# Fitting an antibody Fv to the GTE2 bromodomain

A tryptophan on a helix of the bromodomain of *Arabidopsis thaliana* transcription factor GTE2 offers a binder a broad aromatic surface. The antibody Fv followed here starts out with side chains from both VH and VL gathered around that ring.

Target sequence: KVLKSMMTTCGQILVKLMKHKWSWVFLNPVDVVGLGLHDYHRIVDKPMDLGTVKMNLEKGLYRSPIDFASDVRLTFTNAMSYNPKGQDVYLMAEKLLSQFDVWFNPT

Starting Fv: VH: QVQLVQSGAEVKKPGASVKVSCKASGYTFKNAGSEWVRQAPRQGLEWMGEILISLDLTRLNQKFKDRVTMTRDTSTSTVYMELSSLRSEDTAVYYCARKSAYYTYSYWGQGTLVTVSS VL: DIVMTQTPLSLSVTPGQPASISCRSSQSLVDSGGVNMLYWYLHKPGQPPQLLIYEVKNLASGVPDRFSGSGSGTDFTLKISRVEAEDVGVYYCMQELQMSMTFGGGTKVEIK

Computed backbone of the complex, before any changes:
């Protein structure tokens, strides 16, 4: 029952995160073909996005808050791995990762 | 030293399209996204959308989503805004603007007057 | 969309006198980090808009300290301690809390 309460809290954090003004970049899977990102899958092993995290959470696919947080963080670390430091998408991902950690780490 | 230089004024007929260019200099083009804002005569400022340069990602005001396209050319450091199916209400000065490191409008182009008349 | 309402619509000010412009939002502009996402712009005749104040109270680079901003939540104020001829133009508040950014309707400041 504690686990179910913790997962409810994860959902609340995800809602807050997805409403952030910069989250629009990360709501859906990266459109590798449409954006012409020929090297994306070479650099990013496991694509992830907040929309997929939401779907997985709703389907009960995360066994713990740690598994949930791993995919949230992966969303942003993927962007920081693919995009050079200092570029616009990198900076947005870095900020959102920091904000997520502020909200999640007390949990 | 940041400069945003826009293409010149245009006169269009209703139903046509217009493509306004915005050439950036004085900063690393991929480090900041670009926004477009317009002002119709005797009206206030209206946000049209933004484009992130590194991944060519766009976010558009829902009011314009079916009629506006934003693109960029990294080889010329130029952003484009194209508005289709023009109406007389689209007569306005169109501005490009650069987001600062804090994602707010710090630098603006000189504006491009687009006049739509029958 | 968040509606931004400015008052007054216009303001005629004797040079050297103070001016005050109000901006109200239809909902709180406090973001998830506790920052109020409210900005002030000045659109002078013949020039592009210029950022005056970001995040309620912080002066943009090159903006004189006779400009100040205050407020929180839904109520915000821009003050000019002594209006000068170069301050003529239309002042806009703008919110950047939601995906679709919105501006207030503007306040025209004239010298009289």
């Amino acid at each position: 029952k504690v686990l179910k309460s913790m997962m409810t809290t994860c959902g609340q954090i995800l809602v807050k995160l997805m409403k952030h003004k910069w989250s629009w970049v990360f709501l859906n899977p990266v459109d590798v073909v449409g954006l012409g990102l020929h090297d994306y899958h070479r650099i990013v092993d496991k694509p992830m996005d907040l929309g997929t995290v939401k779907m997985n959470l709703e389907k009960g696919l995360y066994r713990s808050p740690i598994d949930f947080a791993s995919d949230v963080r992966l969303t942003f670390t993927n962007a920081m791995s693919y995009n050079p430091k200092g570029q616009d998408v990198y900076l947005m991902a870095e900020k959102l990762l920091s904000q997520f950690d502020v909200w999640f780490n007390p949990t | 030293q940041v400069q945003l230089v826009q293409s010149g004024a245009e006169v269009k007929k209703p139903g046509a399209s217009v493509k306004v260019s915005c050439k950036a200099s004085g900063y690393t083009f991929k480090n900041a996204g670009s926004e477009w804002v317009r002002q119709a005569p005797r009206q206030g400022l209206e946000w049209m959308g933004e484009i992130l340069i590194s991944l060519d990602l766009t976010r558009l005001n829902q009011k314009f989503k079916d009629r506006v396209t934003m693109t960029r050319d990294t080889s010329t450091s130029t952003v484009y805004m194209e508005l289709s199916s023009l109406r007389s209400e689209d007569t306005a000065v169109y501005y490009c603007a650069r987001k600062s490191a804090y994602y707010t409008y710090s630098y603006w182009g000189q504006g491009t007057l687009v006049t739509v008349s029958s | 969309d968040i509606v931004m309402t400015q008052t007054p619509l216009s303001l005629s000010v004797t040079p050297g006198q103070p001016a005050s412009i109000s901006c109200r939002s239809s909902q709180s502009l406090v973001d998830s980090g506790g920052v109020n996402m409210l900005y002030w712009y000045l659109h002078k005749p013949g020039q592009p808009p210029q950022l005056l104040i970001y995040e309620v109270k912080n002066l943009a680079s090159g903006v004189p300290d006779r400009f100040s901003g205050s407020g929180s939540g839904t109520d915000f104020t821009l003050k000019i301690s002594r209006v000068e001829a170069e301050d003529v133009g239309v002042y806009y508040c703008m919110q950047e809390l939601q995906m679709s950014m919105t501006f207030g309707g503007g306040t025209k400041v004239e010298i009289k």

Every structure and binding effect described here is a computed best guess, and none is measured. Numbering is sequential along each chain. Antibody residues carry a VH or VL label, and unlabelled residues belong to the target. Each mutant is built on the incumbent, the best design so far, and compared with it.

## Around Trp24 and Lys21

The first mutant is VH R59I/VL Y39E. VH Arg59, in CDR-H2, lies against the tryptophan, Trp24, while VL Tyr39, in CDR-L1, only grazes Lys21. The prediction classes the pair as strongly affinity-reducing, and the complex cannot be modelled reliably. Isoleucine may lack the reach to cover the ring as arginine does, though burdening VL with a new charge could also contribute.

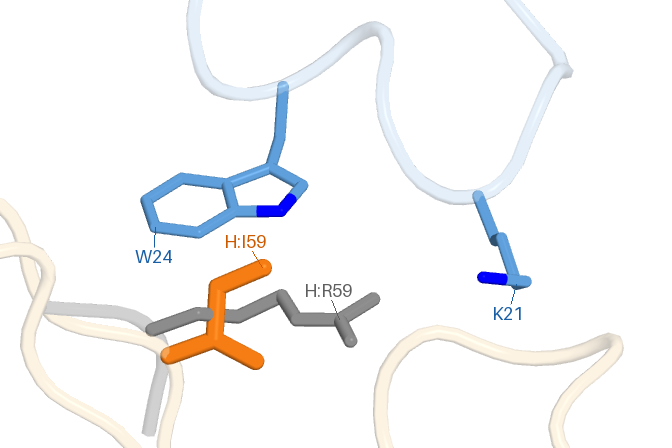
VH R59I beside target Lys21 and Trp24, with the old side chain gray, the new one orange and target residues blue. The close-ups each come from a single predicted structure, whose polar contacts are dashed; a bond that most other predictions lack is treated as absent in the text.

VH Y102E/VL M37W changes a CDR-H3 tyrosine with no steady contact and a CDR-L1 methionine that rests on Lys21. This variant is predicted to bind far less avidly than the incumbent. Its position on the target is uncertain, but a rigid indole may not fit where flexible methionine does.

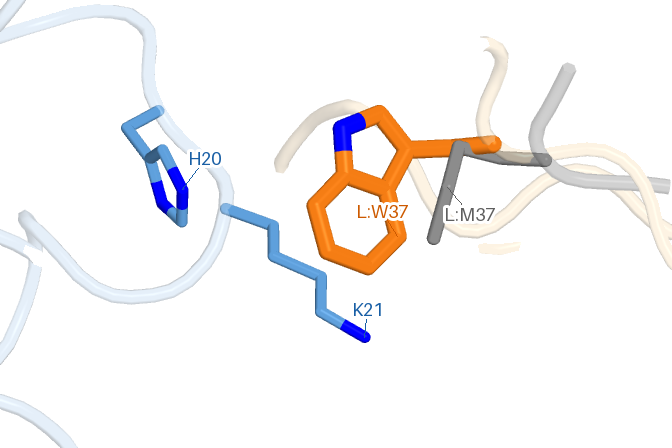
VL M37W with target His20 and Lys21.

In VH L52F/VL S32R, the original CDR-H2 leucine sits among Trp24, Asp88 and Met92, and the CDR-L1 serine meets Trp103. In terms of predicted binding, this is a long step backward. No dependable arrangement emerges. Both replacements are larger, so crowding at either site is plausible.

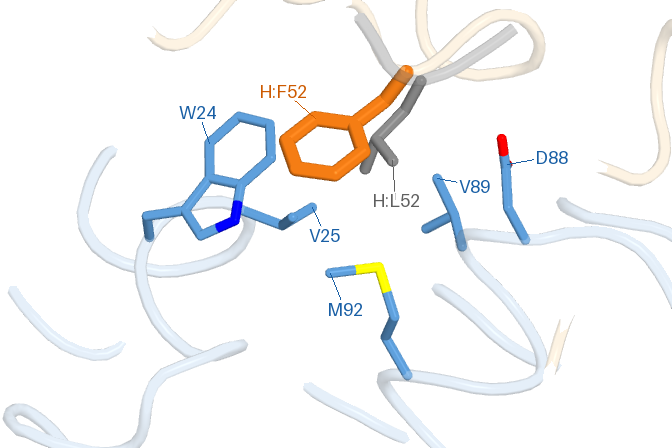
VH L52F, overlaid on the earlier pose, among target Trp24, Asp88 and Met92.

VH L52H/L57I revisits that leucine along with VH Leu57, which touches Trp24, Val25 and Leu35. The pair seems to hurt modelled binding badly, leaving no trustworthy contacts to inspect. Histidine, like phenylalanine, puts a ring at VH position 52, where room may be short. Isoleucine's branch near the backbone could also disturb the loop.

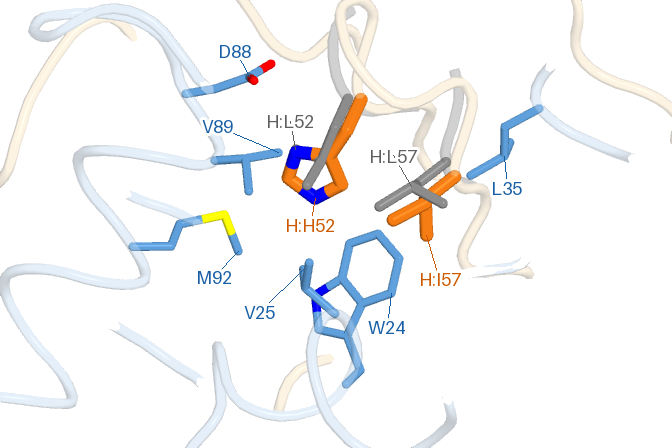
VH L52H/L57I, overlaid on the earlier pose, with target Trp24, Val25, Leu35 and Asp88.

VH T58F/VL M37W replaces a CDR-H2 threonine that brushes Trp24 and, again, the methionine on Lys21. Its computed classification is strongly affinity-reducing, with the docking unresolved. Tryptophan at VL position 37 has now fared poorly with two different partners, which casts suspicion on it without isolating its effect.

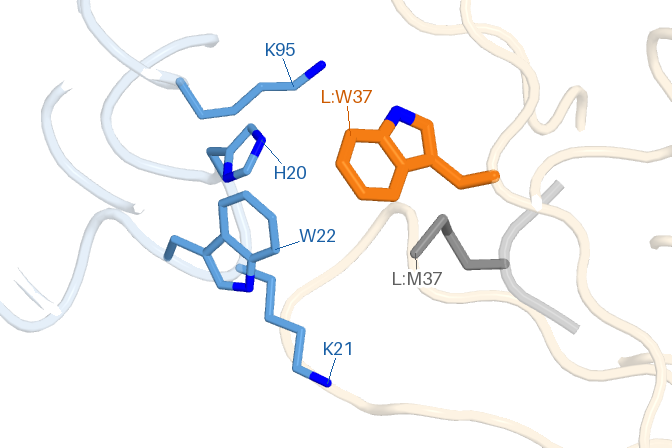
VL M37W near target His20, Lys21, Trp22 and Lys95.

## From Gln87 and Asp88 across to Trp24

VH K30L/T58V alters the same threonine and a CDR-H1 lysine that leans on Gln87 and shares a backbone hydrogen bond with Asp88. The variant is expected to bind less avidly than the incumbent, a plain loss though milder than the earlier ones. It cannot be placed with confidence. Leucine could in principle keep a backbone bond, so the cause remains unclear.

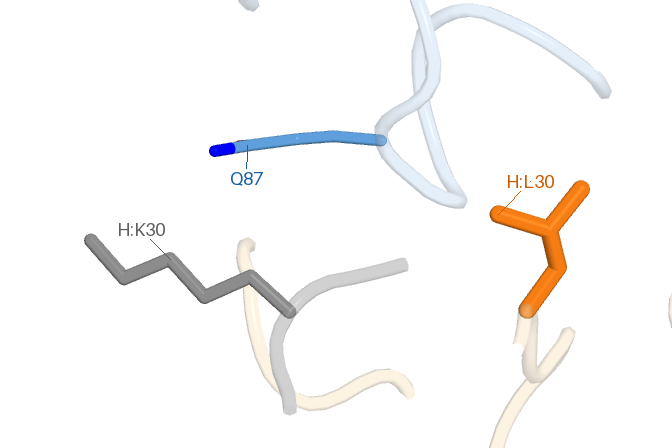
VH K30L, overlaid on the earlier pose, next to target Gln87.

VH N31D/VL E96D makes two conservative changes. The CDR-H1 asparagine skims Gly86, Gln87, Asp88 and Leu91, and the CDR-L3 glutamate lies along Lys21 and forms a salt bridge with it. For predicted binding, the pair is an improvement, and it becomes the incumbent.

VH Asp31 now makes a backbone-to-backbone hydrogen bond with Asp88, while the shorter VL Asp96 keeps the salt bridge. VH Ala101 gains contact with Trp22 and its own backbone bond to Asp88, and VH Leu52 trades Trp24 for Val89. Meanwhile, VH Ser54 loses its hydrogen bond to Asp88 and VH Leu57 leaves Leu35. The Fv appears to settle differently around Asp88, a shift that either mutation might drive.

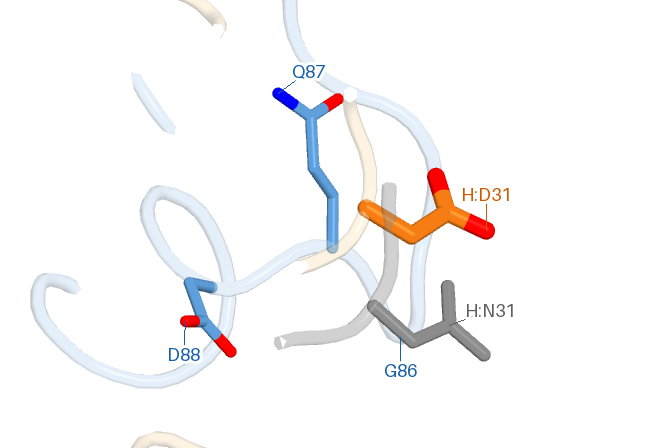
VH N31D beside target Gly86, Gln87 and Asp88.

VH R59L/VL M37Y exchanges the arginine on Trp24 and the methionine on Lys21. In the calculations, this seems to hurt binding severely, and no convincing complex forms. The pair repeats two earlier suspects, a shorter side chain at VH position 59 and an aromatic ring at VL position 37.

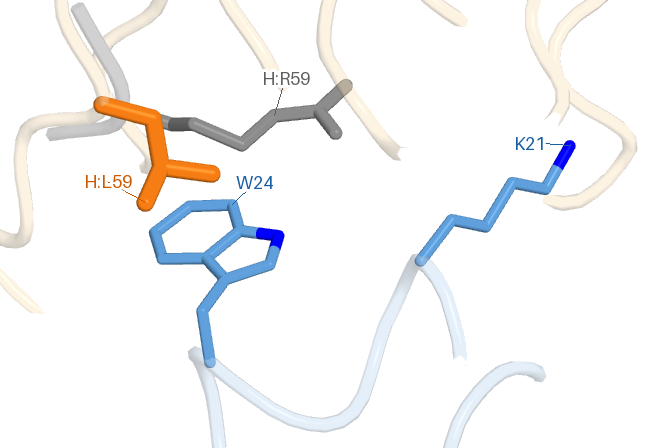
VH R59L, overlaid on the earlier pose, with target Lys21 and Trp24.

VH R59M/S100Y changes that arginine together with a CDR-H3 serine in glancing contact with Asp88. The mutant is predicted to be strongly affinity-reducing, and its binding geometry is unsettled. Methionine is long but lacks the flat, charged group that suits an indole face. The tyrosine's bulk is an equally possible cause.

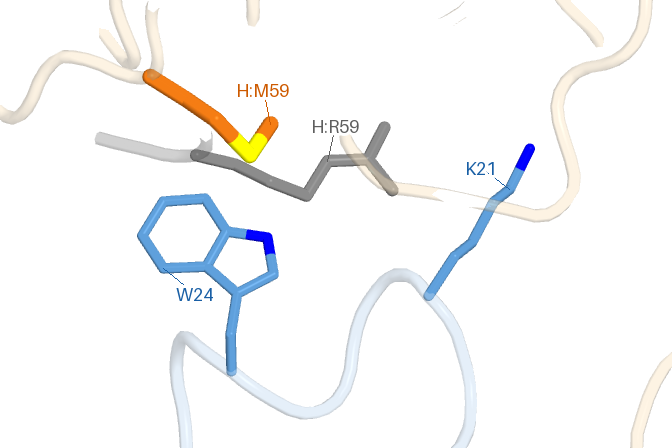
VH R59M beside target Lys21 and Trp24.

## Where CDR-H3 meets Trp22 and Met92

VH T58Y/A101H replaces the threonine at the edge of Trp24 and the CDR-H3 alanine that touches Trp22, Asp88 and Met92. The model expects this variant to bind far less avidly than the incumbent.

The tyrosine still only grazes Trp24. The histidine keeps Trp22 but gives up Met92 and Asp88, including the backbone bond. VH Asp31 also loses its bond to Asp88, while VH Ser54 regains one and VH Leu52 returns from Val89 to Trp24. The polar ring may fit poorly enough to undo much of the earlier resettling.

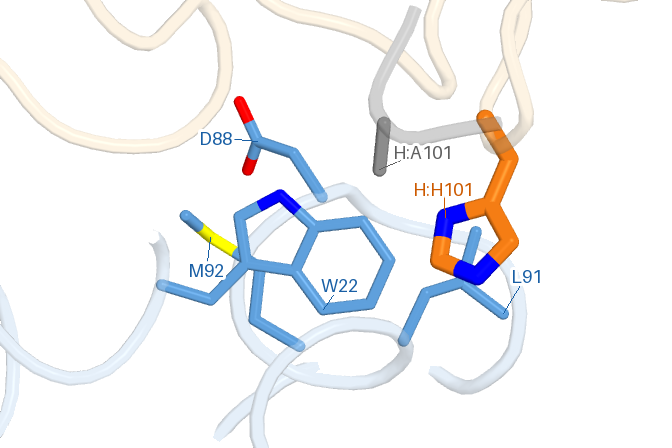
VH A101H among target Trp22, Asp88, Leu91 and Met92.

VH A101V/VL M99Q changes the same alanine and a CDR-L3 methionine that has no steady contact in the incumbent. In terms of computed binding, it is a step forward, and both mutations are kept.

Valine touches Trp22, Asp88 and Met92 and adds Leu91, although the alanine's backbone bond is gone. VL Gln99 just brushes His20 and Trp24, VH Leu52 picks up Asp88, and VL Met37 leaves Lys21. A compact hydrophobic group plausibly fills this largely nonpolar patch better, but the glutamine's share cannot be separated out.

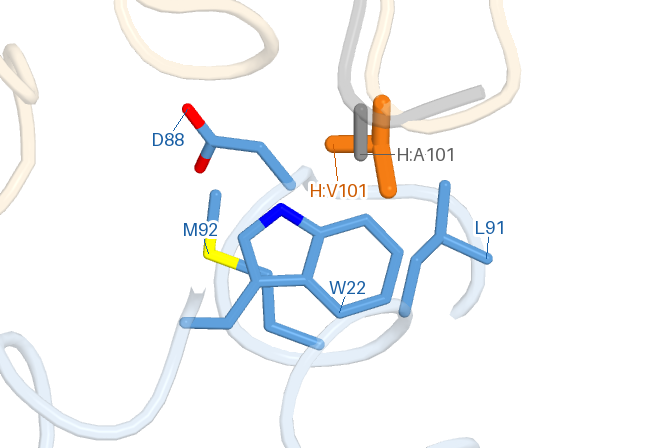
VH A101V among target Trp22, Asp88, Leu91 and Met92.

## The VH loops surrounding Asp88

VH D31K/R59K puts lysine in place of the aspartate whose backbone bonds to Asp88 and the arginine on Trp24. It seems to hurt predicted binding greatly. VH Lys31 loses that bond and only skims Gln87 and Asp88, whereas VH Lys59 still rests on Trp24. The visible damage points to CDR-H1, though lysine need not equal arginine merely because it reaches the ring.

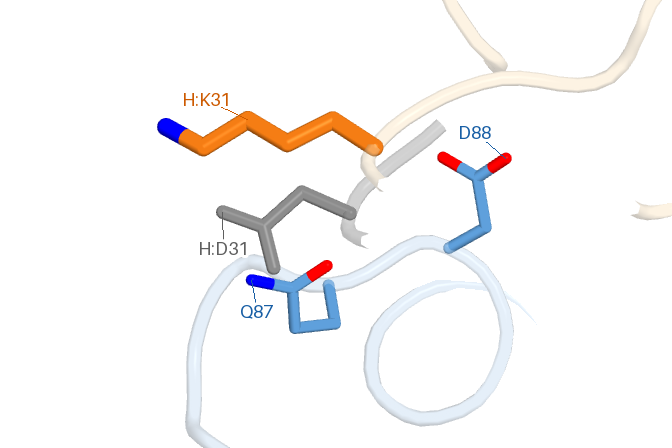
VH D31K next to target Gln87 and Asp88.

VH L52S/S54A shrinks two CDR-H2 residues. The leucine currently contacts Val25, Asp88, Val89 and Met92, and the serine lightly touches Leu35, Gln87, Asp88 and Val89. The prediction classes this mutant as affinity-enhancing, and it takes over as incumbent.

VH Ser52 sits against Trp24, VH Ala54 stays peripheral, and VH Leu55 gains Val25. Trimming the loop may let its remaining hydrophobic residues approach more closely. That reading also fits the poor results with rings at VH position 52.

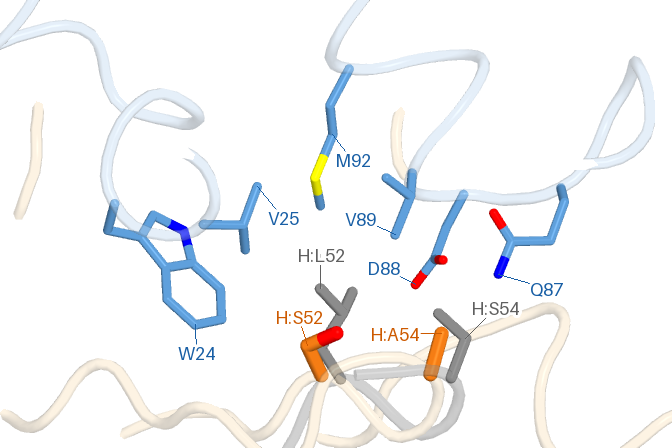
VH L52S/S54A with target Trp24, Val25, Gln87, Asp88, Val89 and Met92.

VH R59L/VL D31I removes the arginine on Trp24 and a CDR-L1 aspartate with no lasting target contact. The variant is predicted to bind much less avidly than the incumbent, and it yields no reliable structure. A second loss with this leucine, now with another partner, suggests that hydrophobicity alone does not satisfy Trp24.

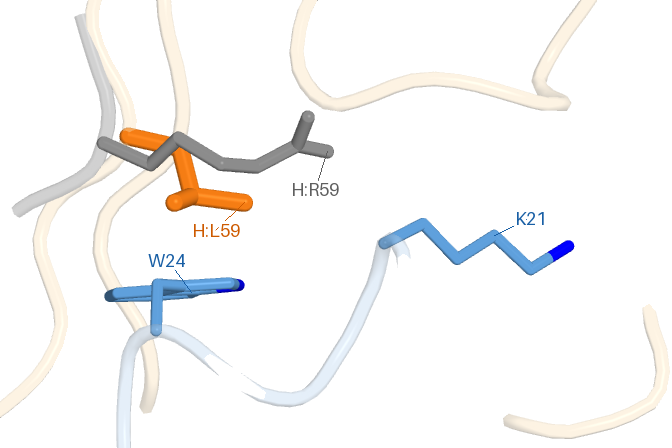
VH R59L, overlaid on the earlier pose, near target Lys21 and Trp24.

VH V101M/Y102I alters the valine among Trp22, Asp88, Leu91 and Met92, and the neighbouring tyrosine, which by now rests on Trp22 and Leu91. For modelled binding, this is a large step backward.

Methionine keeps the valine's partners, but isoleucine holds only Leu91. Farther away, VH Leu57 loses Trp24 and VL Asp96 loses a backbone hydrogen bond with Lys21. Removing the aromatic contact with Trp22 may be costly, or the longer methionine may tilt the Fv.

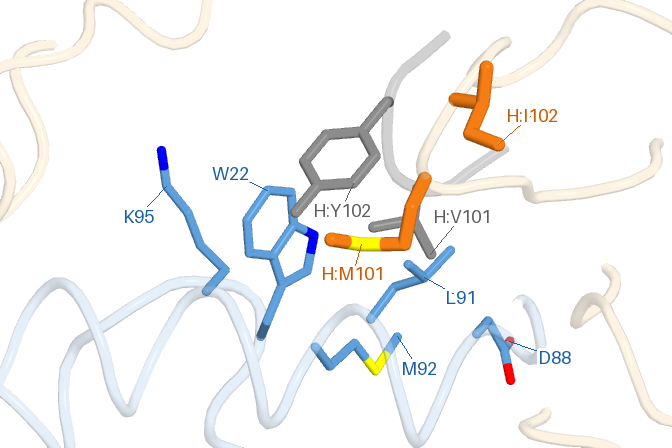
VH V101M/Y102I with target Trp22, Asp88, Leu91, Met92 and Lys95.

VH G33Y/VL D31G replaces a CDR-H1 glycine whose backbone bonds to Asp88, along with the VL aspartate that has no steady partner. The pair seems to hurt computed binding sharply, and the placement becomes uncertain. Glycine probably permits a close approach that tyrosine blocks, although a more flexible CDR-L1 could also matter.

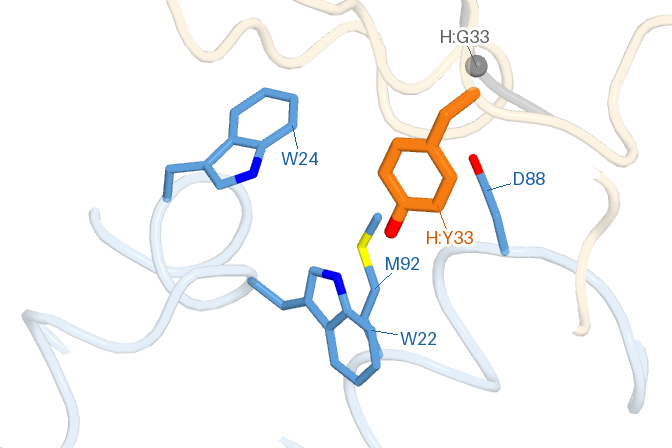
VH G33Y, overlaid on the earlier pose, among target Trp22, Trp24, Asp88 and Met92.

## The whole interface

The best design carries VH N31D/L52S/S54A/A101V and VL E96D/M99Q. It is predicted to bind far better than the starting Fv, with a confidently modelled interface.

Final Fv: VH: QVQLVQSGAEVKKPGASVKVSCKASGYTFKDAGSEWVRQAPRQGLEWMGEISIALDLTRLNQKFKDRVTMTRDTSTSTVYMELSSLRSEDTAVYYCARKSVYYTYSYWGQGTLVTVSS VL: DIVMTQTPLSLSVTPGQPASISCRSSQSLVDSGGVNMLYWYLHKPGQPPQLLIYEVKNLASGVPDRFSGSGSGTDFTLKISRVEAEDVGVYYCMQDLQQSMTFGGGTKVEIK

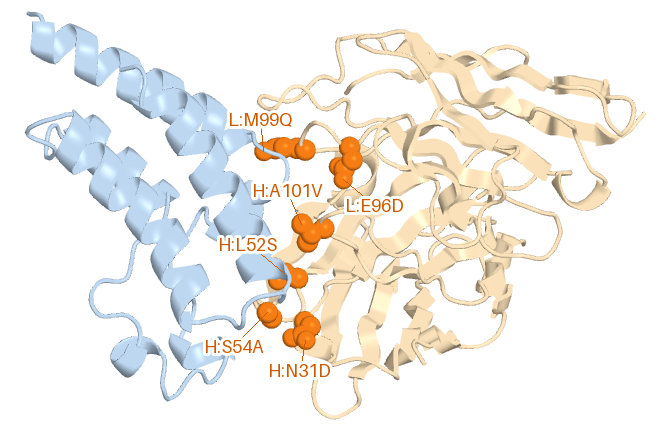
The final complex, with the target pale blue, the Fv pale orange and side chains that differ from the start as orange spheres.

Because every mutation comes with a partner, preferences at single positions are inferences. The predictions favor a CDR-H1 backbone that hydrogen-bonds to Gln87 and Asp88 through VH Lys30, VH Asp31 and VH Gly33. Around Trp24 they favor VH Arg59 and a small residue at VH position 52, alongside the untested VH Glu50, while leucines at VH positions 55 and 57 cover the nearby valines. The patch formed by Trp22, Leu91 and Met92 suits a compact hydrophobic residue at VH position 101 followed by an aromatic one. On the VL side, a short acid at position 96 pairs with Lys21, and VL Ser32 hydrogen-bonds to Gln99.

The predictions disfavor replacing VH Arg59, reversing the charge of VH Asp31, and introducing rings at VH positions 33, 52, 58 or 101 or at VL position 37. This target appears to want side chains small enough to let the VH loops draw close to Asp88, with flat groups kept against Trp22 and Trp24.